# Fitting a nanobody to a helical face of ribosomal protein bS20

How do we grip a surface where small hydrophobic patches lie among long, charged side chains? That is the problem posed by this helical face of bS20, a protein of the bacterial small ribosomal subunit. A binder has to cover nonpolar groups without stranding the charges beside them.

Our target is: MANHKSAIKRNRQNTKRRERNRVIKTSVRTAIKKARTAIANGDSNTEQLVKDAEVLLAKAARKGVFHQNNASRKLSRLTSQASAAAK

Our starting nanobody, the first lead, is: EVQLAESGGGLVEPGGSLRLSCAASGRTSSIYPMGWGRQAPGKQRELVATILGSGATDYVDSVKGRFTISRDNAKNTVYLQMNSLKPEDTAVYYCNAVYEGRGDDLDLSWGQGTQVTVSS

Here is the predicted structure of the unmutated complex.
């Protein structure tokens, strides 16, 4: 009984964190998808799309939204693909 | 901190159109993706559309082909053009922004919401 208000507050904060993480994850996935497509097609906006994805993924990994090892692997693959295309 | 203000909601008949606007203020130079979510009565808020700083977009399947998100980076404003509206689109629509907070941590802001009602 005494902790009912505290339990409600904790549940709201957890719900907010889950929603925030979901939005950030969705945005990162969109950025990576668009960057990979631009690399494959040689689109003129490839450099900007890759930059957006790299920045967002690195910052999301720092926030703990992605596992650090998975983020590092995604960044490495994207960077390698972008470097090859720019040649 | 980023503050968001939505406008453009209202009552429209099925098949009609509305254009939502969302202006960002505060630390707007730290904004990355912006987007829209919606919450119908008794349901959880769902993501509808996302737009990146580059202009790249994505949508939930239920609105593809009907809704278009766009942004004006100079005005820090995002738009949602909603065409061919259906009663199931009835919801409070919330603008969101992912931004870099203090200490280089990403955070999320939502606006106060604007009501969209699709009804005869």
């Amino acid at each position: 009984m005494a902790n009912h208000k505290s339990a409600i507050k904790r549940n709201r904060q957890n719900t907010k964190r889950r929603e925030r993480n979901r939005v950030i994850k969705t945005s990162v996935r969109t950025a990576i998808k668009k960057a990979r497509t631009a690399i494959a097609n040689g689109d003129s906006n490839t450099e900007q799309l890759v930059k957006d994805a790299e920045v967002l993924l690195a910052k999301a990994a720092r926030k703990g939204v992605f596992h650090q090892n998975n983020a590092s692997r995604k960044l490495s693959r994207l960077t390698s693909q972008a470097s090859a295309a720019a040649k | 901190e980023v503050q968001l203000a939505e406008s453009g909601g209202g009552l429209v008949e099925p098949g009609g159109s509305l254009r939502l606007s969302c202006a960002a203020s505060g630390r707007t130079s730290s904004i990355y993706p912006m987007g829209w979510g919606r919450q119908a009565p008794g349901k959880q808020r769902e993501l509808v559309a996302t737009i990146l700083g580059s202009g790249a977009t994505d949508y939930v399947d239920s609105v593809k082909g009907r809704f278009t998100i766009s942004r004006d980076n100079a005005k820090n404003t995002v738009y949602l053009q909603m065409n061919s509206l259906k009663p199931e689109d009835t919801a409070v629509y919330y603008c969101n922004a992912v931004y870099e907070g203090r200490g280089d941590d990403l955070d999320l802001s939502w606006g106060q919401g604007t009501q969209v009602t699709v009804s005869s």

Every structure and effect here is a model's prediction, untested by experiment. Numbering runs sequentially along each chain rather than following an antibody scheme. Substitutions are always in the binder, and each mutant is built on the current lead and compared with it.

## 1. Asp58Glu + Asp107Val

Asp58, in CDR2, packs against and hydrogen-bonds to target Thr30 and pairs with target Lys33. Asp107, in CDR3, grazes target Arg20. The modelled interaction gets weaker. Glu58 keeps the salt bridge but loses the hydrogen bond, perhaps through its extra length, while Val107 finds no steady partner. Either could be responsible.

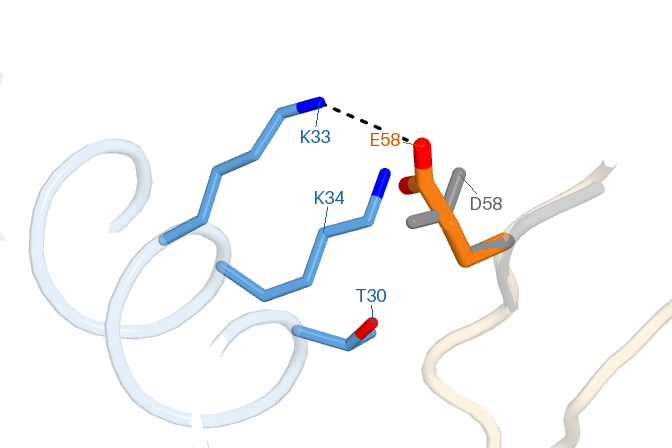
Asp58Glu beside target Thr30, Lys33 and Lys34, with the old side chain gray, the new one orange and target residues blue. The close-ups each come from a single predicted structure, whose polar contacts are dashed; the description keeps to bonds found in a majority of the models.

## 2. Ser54Thr + Asp104Glu

Ser54 in CDR2 hydrogen-bonds to target Asp52, and Asp104 in CDR3 forms a salt bridge with target Arg62. The calculation sees little difference. Thr54 trades hydrogen bonding for packing on target Leu49 and Asp52, possibly an even exchange, and Glu104 preserves the bridge.

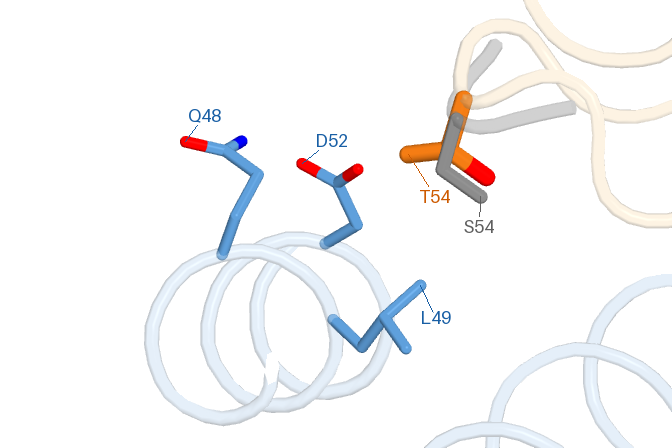
Ser54Thr near target Gln48, Leu49 and Asp52.

## 3. Asp104Gln + Leu108Phe

Here we neutralize the partner of target Arg62 and enlarge CDR3's Leu108, which rests on target Arg20 and Val23. This mutant is strongly disfavored by the calculation, and no reliable binding geometry emerges. Lost charge pairing or crowding by the ring could each explain that.

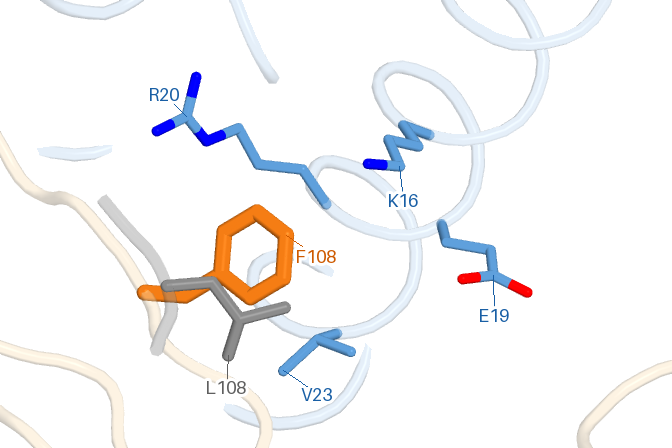
Leu108Phe with target Lys16, Glu19, Arg20 and Val23.

## 4. Asp105Val + Asp107Glu

Both CDR3 aspartates are peripheral: Asp105 skims target Arg62 and Lys63, and Asp107 skims target Arg20. The modelled interaction is essentially unchanged. Val105 packs against Lys63 and Glu107 bridges to Arg20, but exposed contacts like these may barely repay the water they displace.

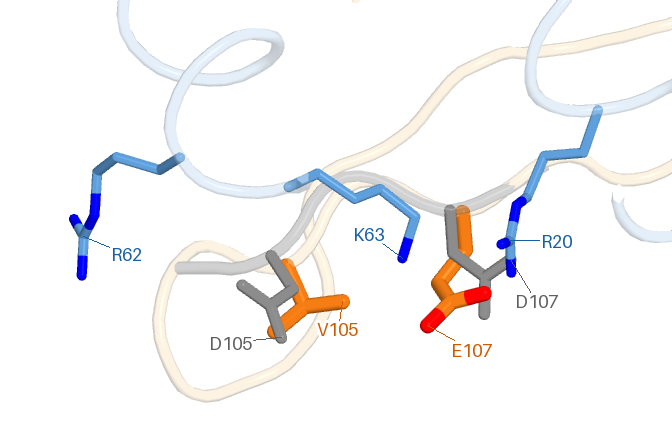
Asp105Val + Asp107Glu near target Arg20, Arg62 and Lys63.

## 5. Asp58Asn + Leu106Gln

Asp58 engages target Thr30 and Lys33. Leu106, in CDR3, lies against target Ile24, Lys59 and Ala60, with a backbone hydrogen bond to Lys63. The calculation disfavors the pair. Asn58 retains only its packing, and Gln106 only its backbone bond. A polar amide probably suits that nonpolar patch poorly, though the lost salt bridge may matter too.

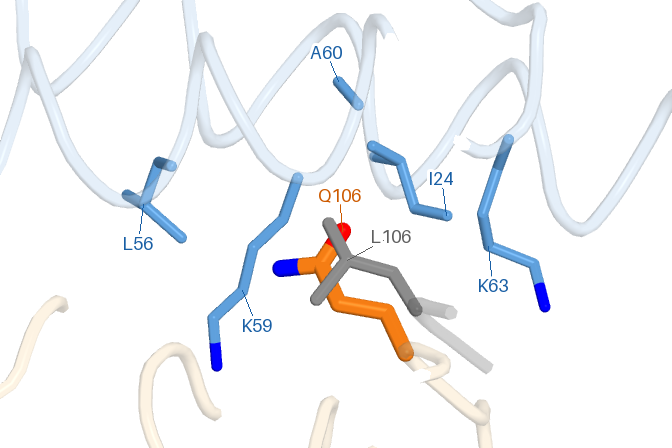
Leu106Gln among target Ile24, Leu56, Lys59, Ala60 and Lys63.

## 6. Tyr32Arg + Leu108Arg

Tyr32, in CDR1, covers target Val55, Leu56 and Lys59, while Leu108 covers target Arg20 and Val23. The modelled interaction gets much weaker, leaving the binder's placement uncertain. We have put positive charges beside a lysine and an arginine, so repulsion and lost hydrophobic packing are both plausible.

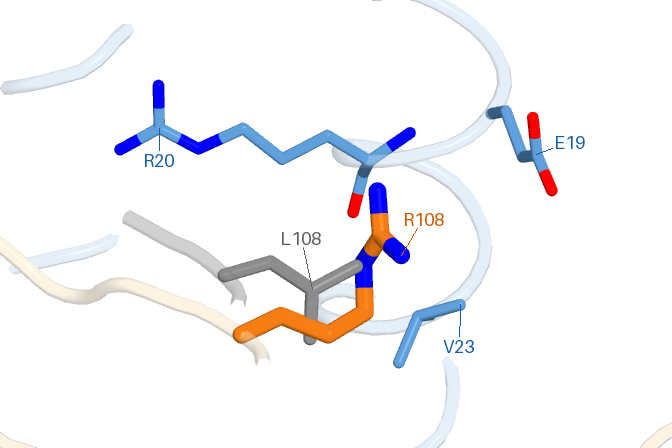
Leu108Arg beside target Glu19, Arg20 and Val23.

## 7. Tyr32Phe + Gly103Gln

Now Tyr32 keeps its ring, which faces target Val55, Leu56 and Lys59, but loses its hydroxyl. Gly103 in CDR3 has no steady partner. The calculation is indifferent. Phe32 still packs on Leu56 and Lys59, and Gln103 merely brushes target Arg62, suggesting that the hydroxyl is dispensable.

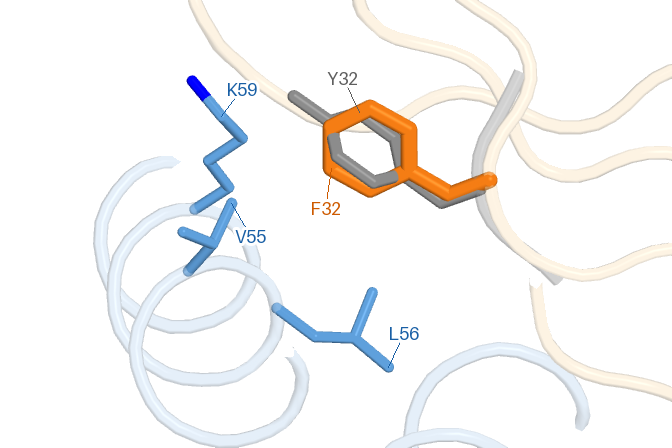
Tyr32Phe against target Val55, Leu56 and Lys59.

## 8. Val98Ile + Asp105Thr

Val98, in CDR3, touches target Ile24, and Asp105 only skims target Arg62 and Lys63. The modelled interaction gets stronger, and this mutant becomes the current lead. Ile98 reaches target Val23 as well as Ile24, Thr105 packs against both basic residues, and the binder's Leu106 adds target Leu56. Snugger packing along CDR3 seems likely, although we cannot divide the credit.

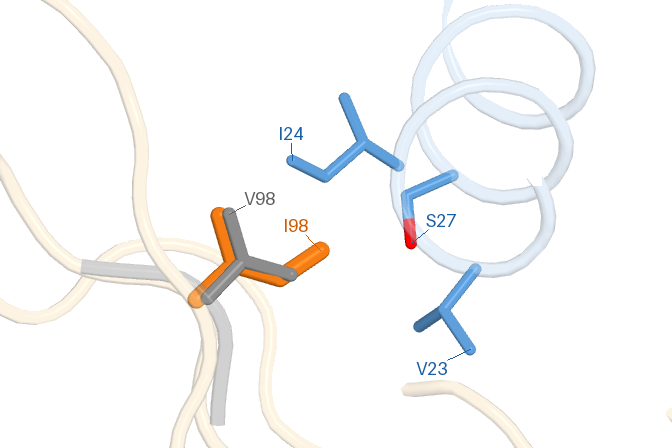
Val98Ile beside target Val23, Ile24 and Ser27.

## 9. Ser29Asp + Leu52Phe

Ser29 in CDR1 makes no lasting contact, and Leu52 in CDR2 now packs only on target Ala31. We see no appreciable change in the modelled interaction. Asp29 stays unengaged, while Phe52 spreads over target Ser27, Thr30, Ala31 and Leu56. Its neighbors may pay for that: the binder's Pro33 loses Ser27, and Asp58 loses its hydrogen bond to Thr30.

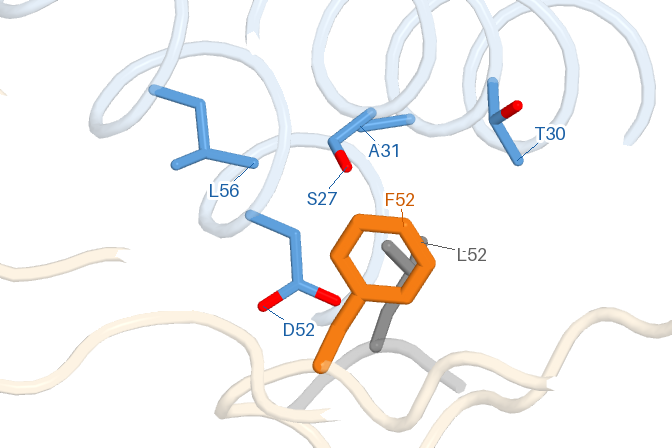
Leu52Phe with target Ser27, Thr30, Ala31, Asp52 and Leu56.

## 10. Leu52Phe + Tyr99Trp

We again replace the leucine on target Ala31, this time also enlarging Tyr99, a CDR3 residue without a steady contact. The calculation puts the mutant level with the current lead. Trp99 remains unengaged, and Phe52 brings the same gains and losses, which again appear to cancel.

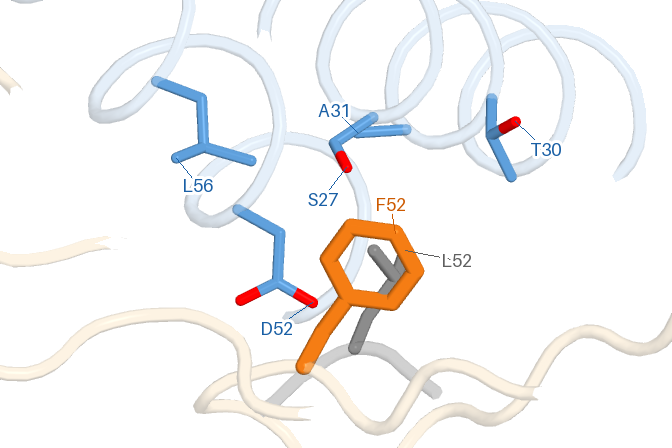
Leu52Phe amid target Ser27, Thr30, Ala31, Asp52 and Leu56.

## 11. Pro33Ala + Leu52Phe

Pro33, in CDR1, packs on target Ser27 and Leu56, near Leu52's contact with target Ala31. This combination is favored by the calculation and becomes the current lead. Ala33 makes no steady contact, while Phe52 covers all three residues plus Thr30. The binder's Asp58 lets go of target Lys33 and packs on Lys34. Since Phe52 brought no net gain alongside proline, removing the proline may let the ring settle or the loop relax.

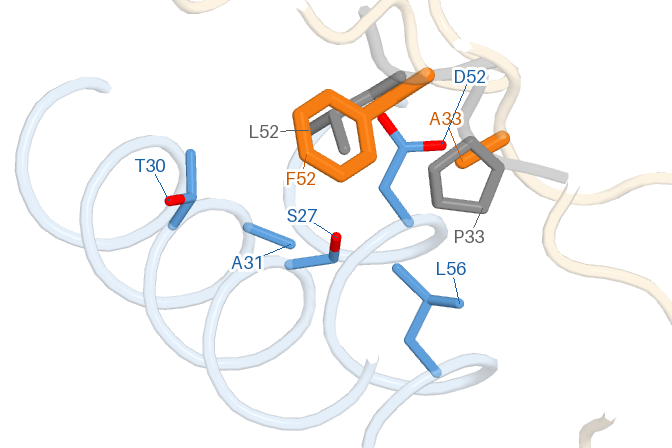
Pro33Ala + Leu52Phe facing target Ser27, Thr30, Ala31, Asp52 and Leu56.

## 12. Phe52Leu + Asp107Glu

Phe52 spans target Ser27, Thr30, Ala31 and Leu56, and Asp107 grazes target Arg20 and Lys63. With these substitutions, the modelled interaction weakens. Leu52 reaches only Thr30 and Ala31, while Glu107 bridges to Lys63. Glu107 was tolerated in mutant 4, so the likelier cause is that neither position 33 nor 52 now covers Ser27 and Leu56.

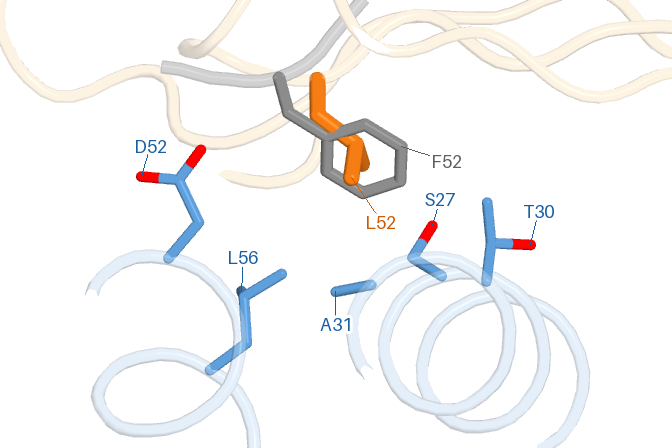
Phe52Leu near target Ser27, Thr30, Ala31, Asp52 and Leu56.

## 13. Ala33Val + Arg102Pro

Neither Ala33 nor CDR3's Arg102 holds a steady target contact. The calculation has no real preference. Val33 picks up target Leu56, and Pro102 stays unengaged. Position 33 apparently accepts some bulk, so proline's shape or rigidity may have mattered more than its size.

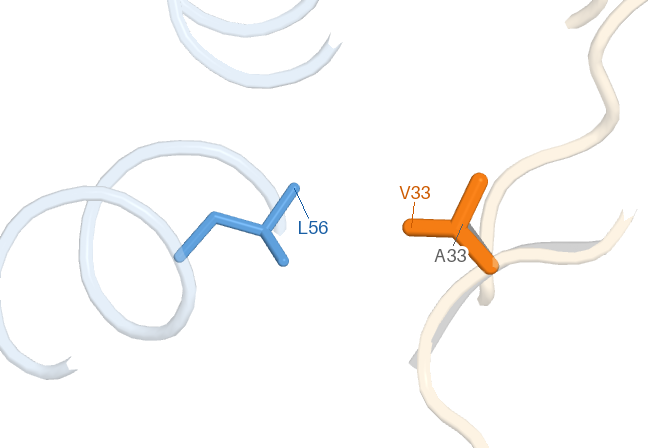
Ala33Val next to target Leu56.

## 14. Gly53Leu + Asp104Glu

Gly53, in CDR2, lightly touches target Asp52, and Asp104 now pairs with both target Lys59 and Arg62. The calculation strongly disfavors the mutant and cannot place it with confidence. Glu104 was tolerated in mutant 2, albeit on an earlier lead, so suspicion falls on Leu53, which may lack room or distort the loop.

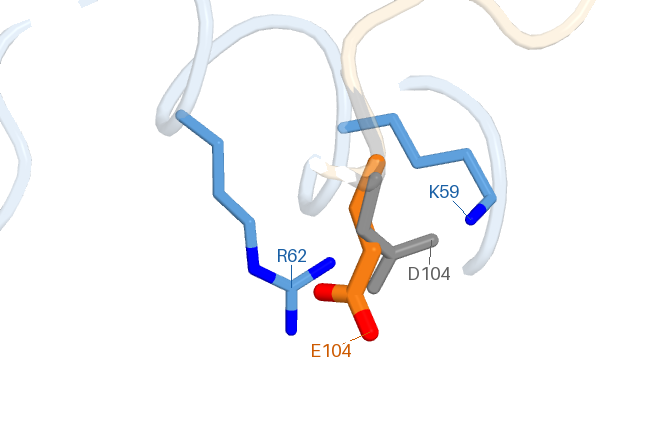
Asp104Glu near target Lys59 and Arg62, with the mutant laid onto the current lead's pose.

## 15. Ile98Val + Leu108Trp

In the current lead, Ile98 only grazes target Val23, Ile24, Ser27 and Leu56, while Leu108 packs on target Arg20 and Val23. A much weaker modelled interaction results. Val98 makes only light contacts, Trp108 lies on Arg20 and Ile24, and the binder's framework Trp110 loses its hydrogen bond and packing with target Glu19. The bulky indole may displace that neighbor, though shortening residue 98 could contribute.

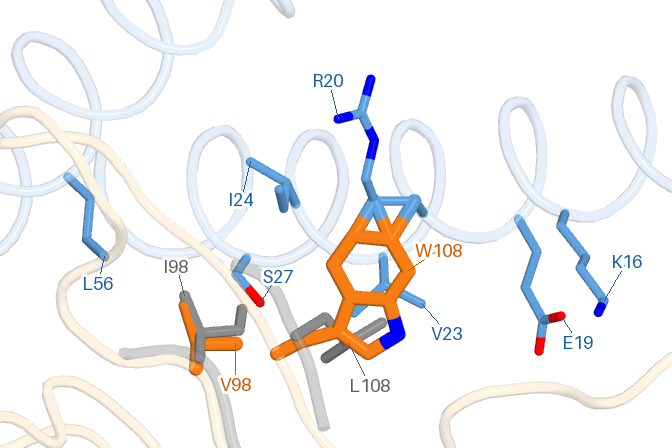
Ile98Val + Leu108Trp with target Lys16, Glu19, Arg20, Val23, Ile24, Ser27 and Leu56.

## 16. Leu106Arg + Asp107Gln

Leu106 nestles among target Ile24, Leu56, Lys59 and Ala60, and Asp107 skims target Arg20 and Lys63. The pair is heavily disfavored by the calculation, with no dependable docking arrangement. Arginine probably fits badly in a nonpolar patch rimmed with lysines, and removing the neighboring acid may compound the problem.

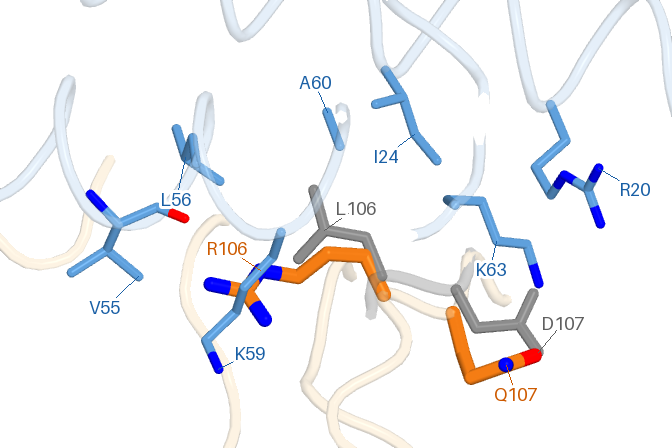
Leu106Arg + Asp107Gln laid onto the current lead's pose, near target Arg20, Ile24, Val55, Leu56, Lys59, Ala60 and Lys63.

## 17. Phe52Thr + Ala56Asp

Phe52 covers target Ser27, Thr30, Ala31 and Leu56, while CDR2's Ala56 brushes target Lys34 and Leu49. The modelled interaction gets weaker. Thr52 holds no steady contact, and Asp56 packs against Lys34 without forming a salt bridge. As in mutant 12, losing the ring is the likely cost.

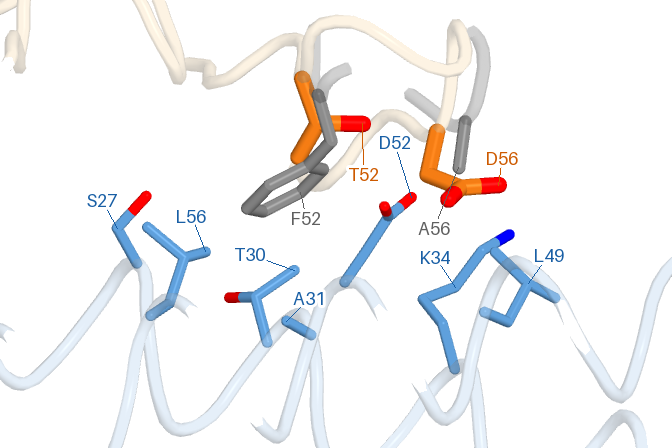
Phe52Thr + Ala56Asp with target Ser27, Thr30, Ala31, Lys34, Leu49, Asp52 and Leu56.

## 18. Tyr32Arg + Ile98Phe

Tyr32 packs on target Val55 and Lys59, and Ile98 sits loosely by target Val23, Ile24, Ser27 and Leu56. The calculation disfavors this mutant by a wide margin. Arg32 only grazes the surface. Phe98 packs on Val23, Ile24 and Ser27, but the binder's Phe52, Leu106 and Trp110 each lose a contact. Crowding by the new ring and repulsion from Lys59 could both contribute.

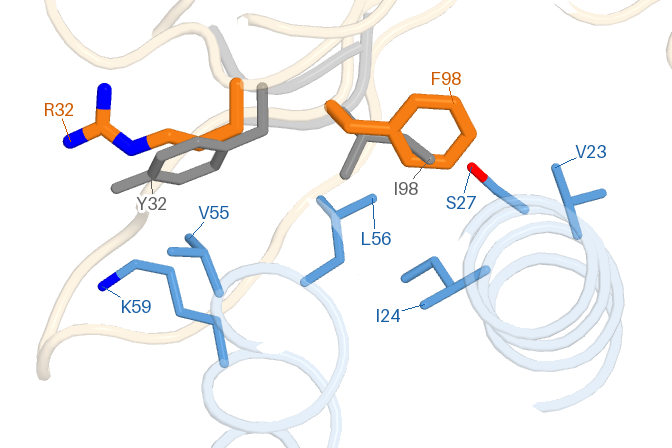
Tyr32Arg + Ile98Phe facing target Val23, Ile24, Ser27, Val55, Leu56 and Lys59.

## What this surface asks of a binder

The best design overall is mutant 11, carrying Pro33Ala + Leu52Phe + Val98Ile + Asp105Thr. Its modelled interaction is far stronger than the starting nanobody's, and its interface is confidently predicted.

Its sequence is: EVQLAESGGGLVEPGGSLRLSCAASGRTSSIYAMGWGRQAPGKQRELVATIFGSGATDYVDSVKGRFTISRDNAKNTVYLQMNSLKPEDTAVYYCNAIYEGRGDTLDLSWGQGTQVTVSS

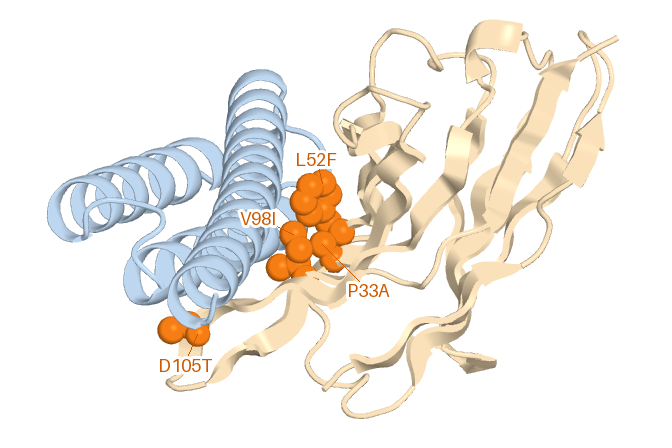
The final complex, with the target pale blue, the binder pale orange and side chains that differ from the start as orange spheres.

The predictions favor a closely fitted hydrophobic center. That means phenylalanine at binder position 52 over target Ser27, Thr30, Ala31 and Leu56, with alanine or valine at 33, and an aromatic ring at 32 against target Lys59. In CDR3, they favor Leu106 on the patch around target Ile24 and Ala60, Leu108 on target Arg20 and Val23, and Ile98 together with Thr105.

Around this center, the favored design keeps acids facing the target's bases: Asp58 with Lys34, Glu100 with Lys59, and Asp104 with Lys59 and Arg62. The binder's Ser54 hydrogen-bonds to target Asp52, and its framework Arg45 and Trp110 hold target Glu19, although those two were never varied.

Because substitutions came in pairs, the warnings are inferences. The predictions argue against arginine at binder positions 32, 106 and 108, a polar side chain at 106, aromatic bulk at 98 or 108, and a large residue replacing Gly53. They also show no net reward for extra salt bridges from position 107 at the rim.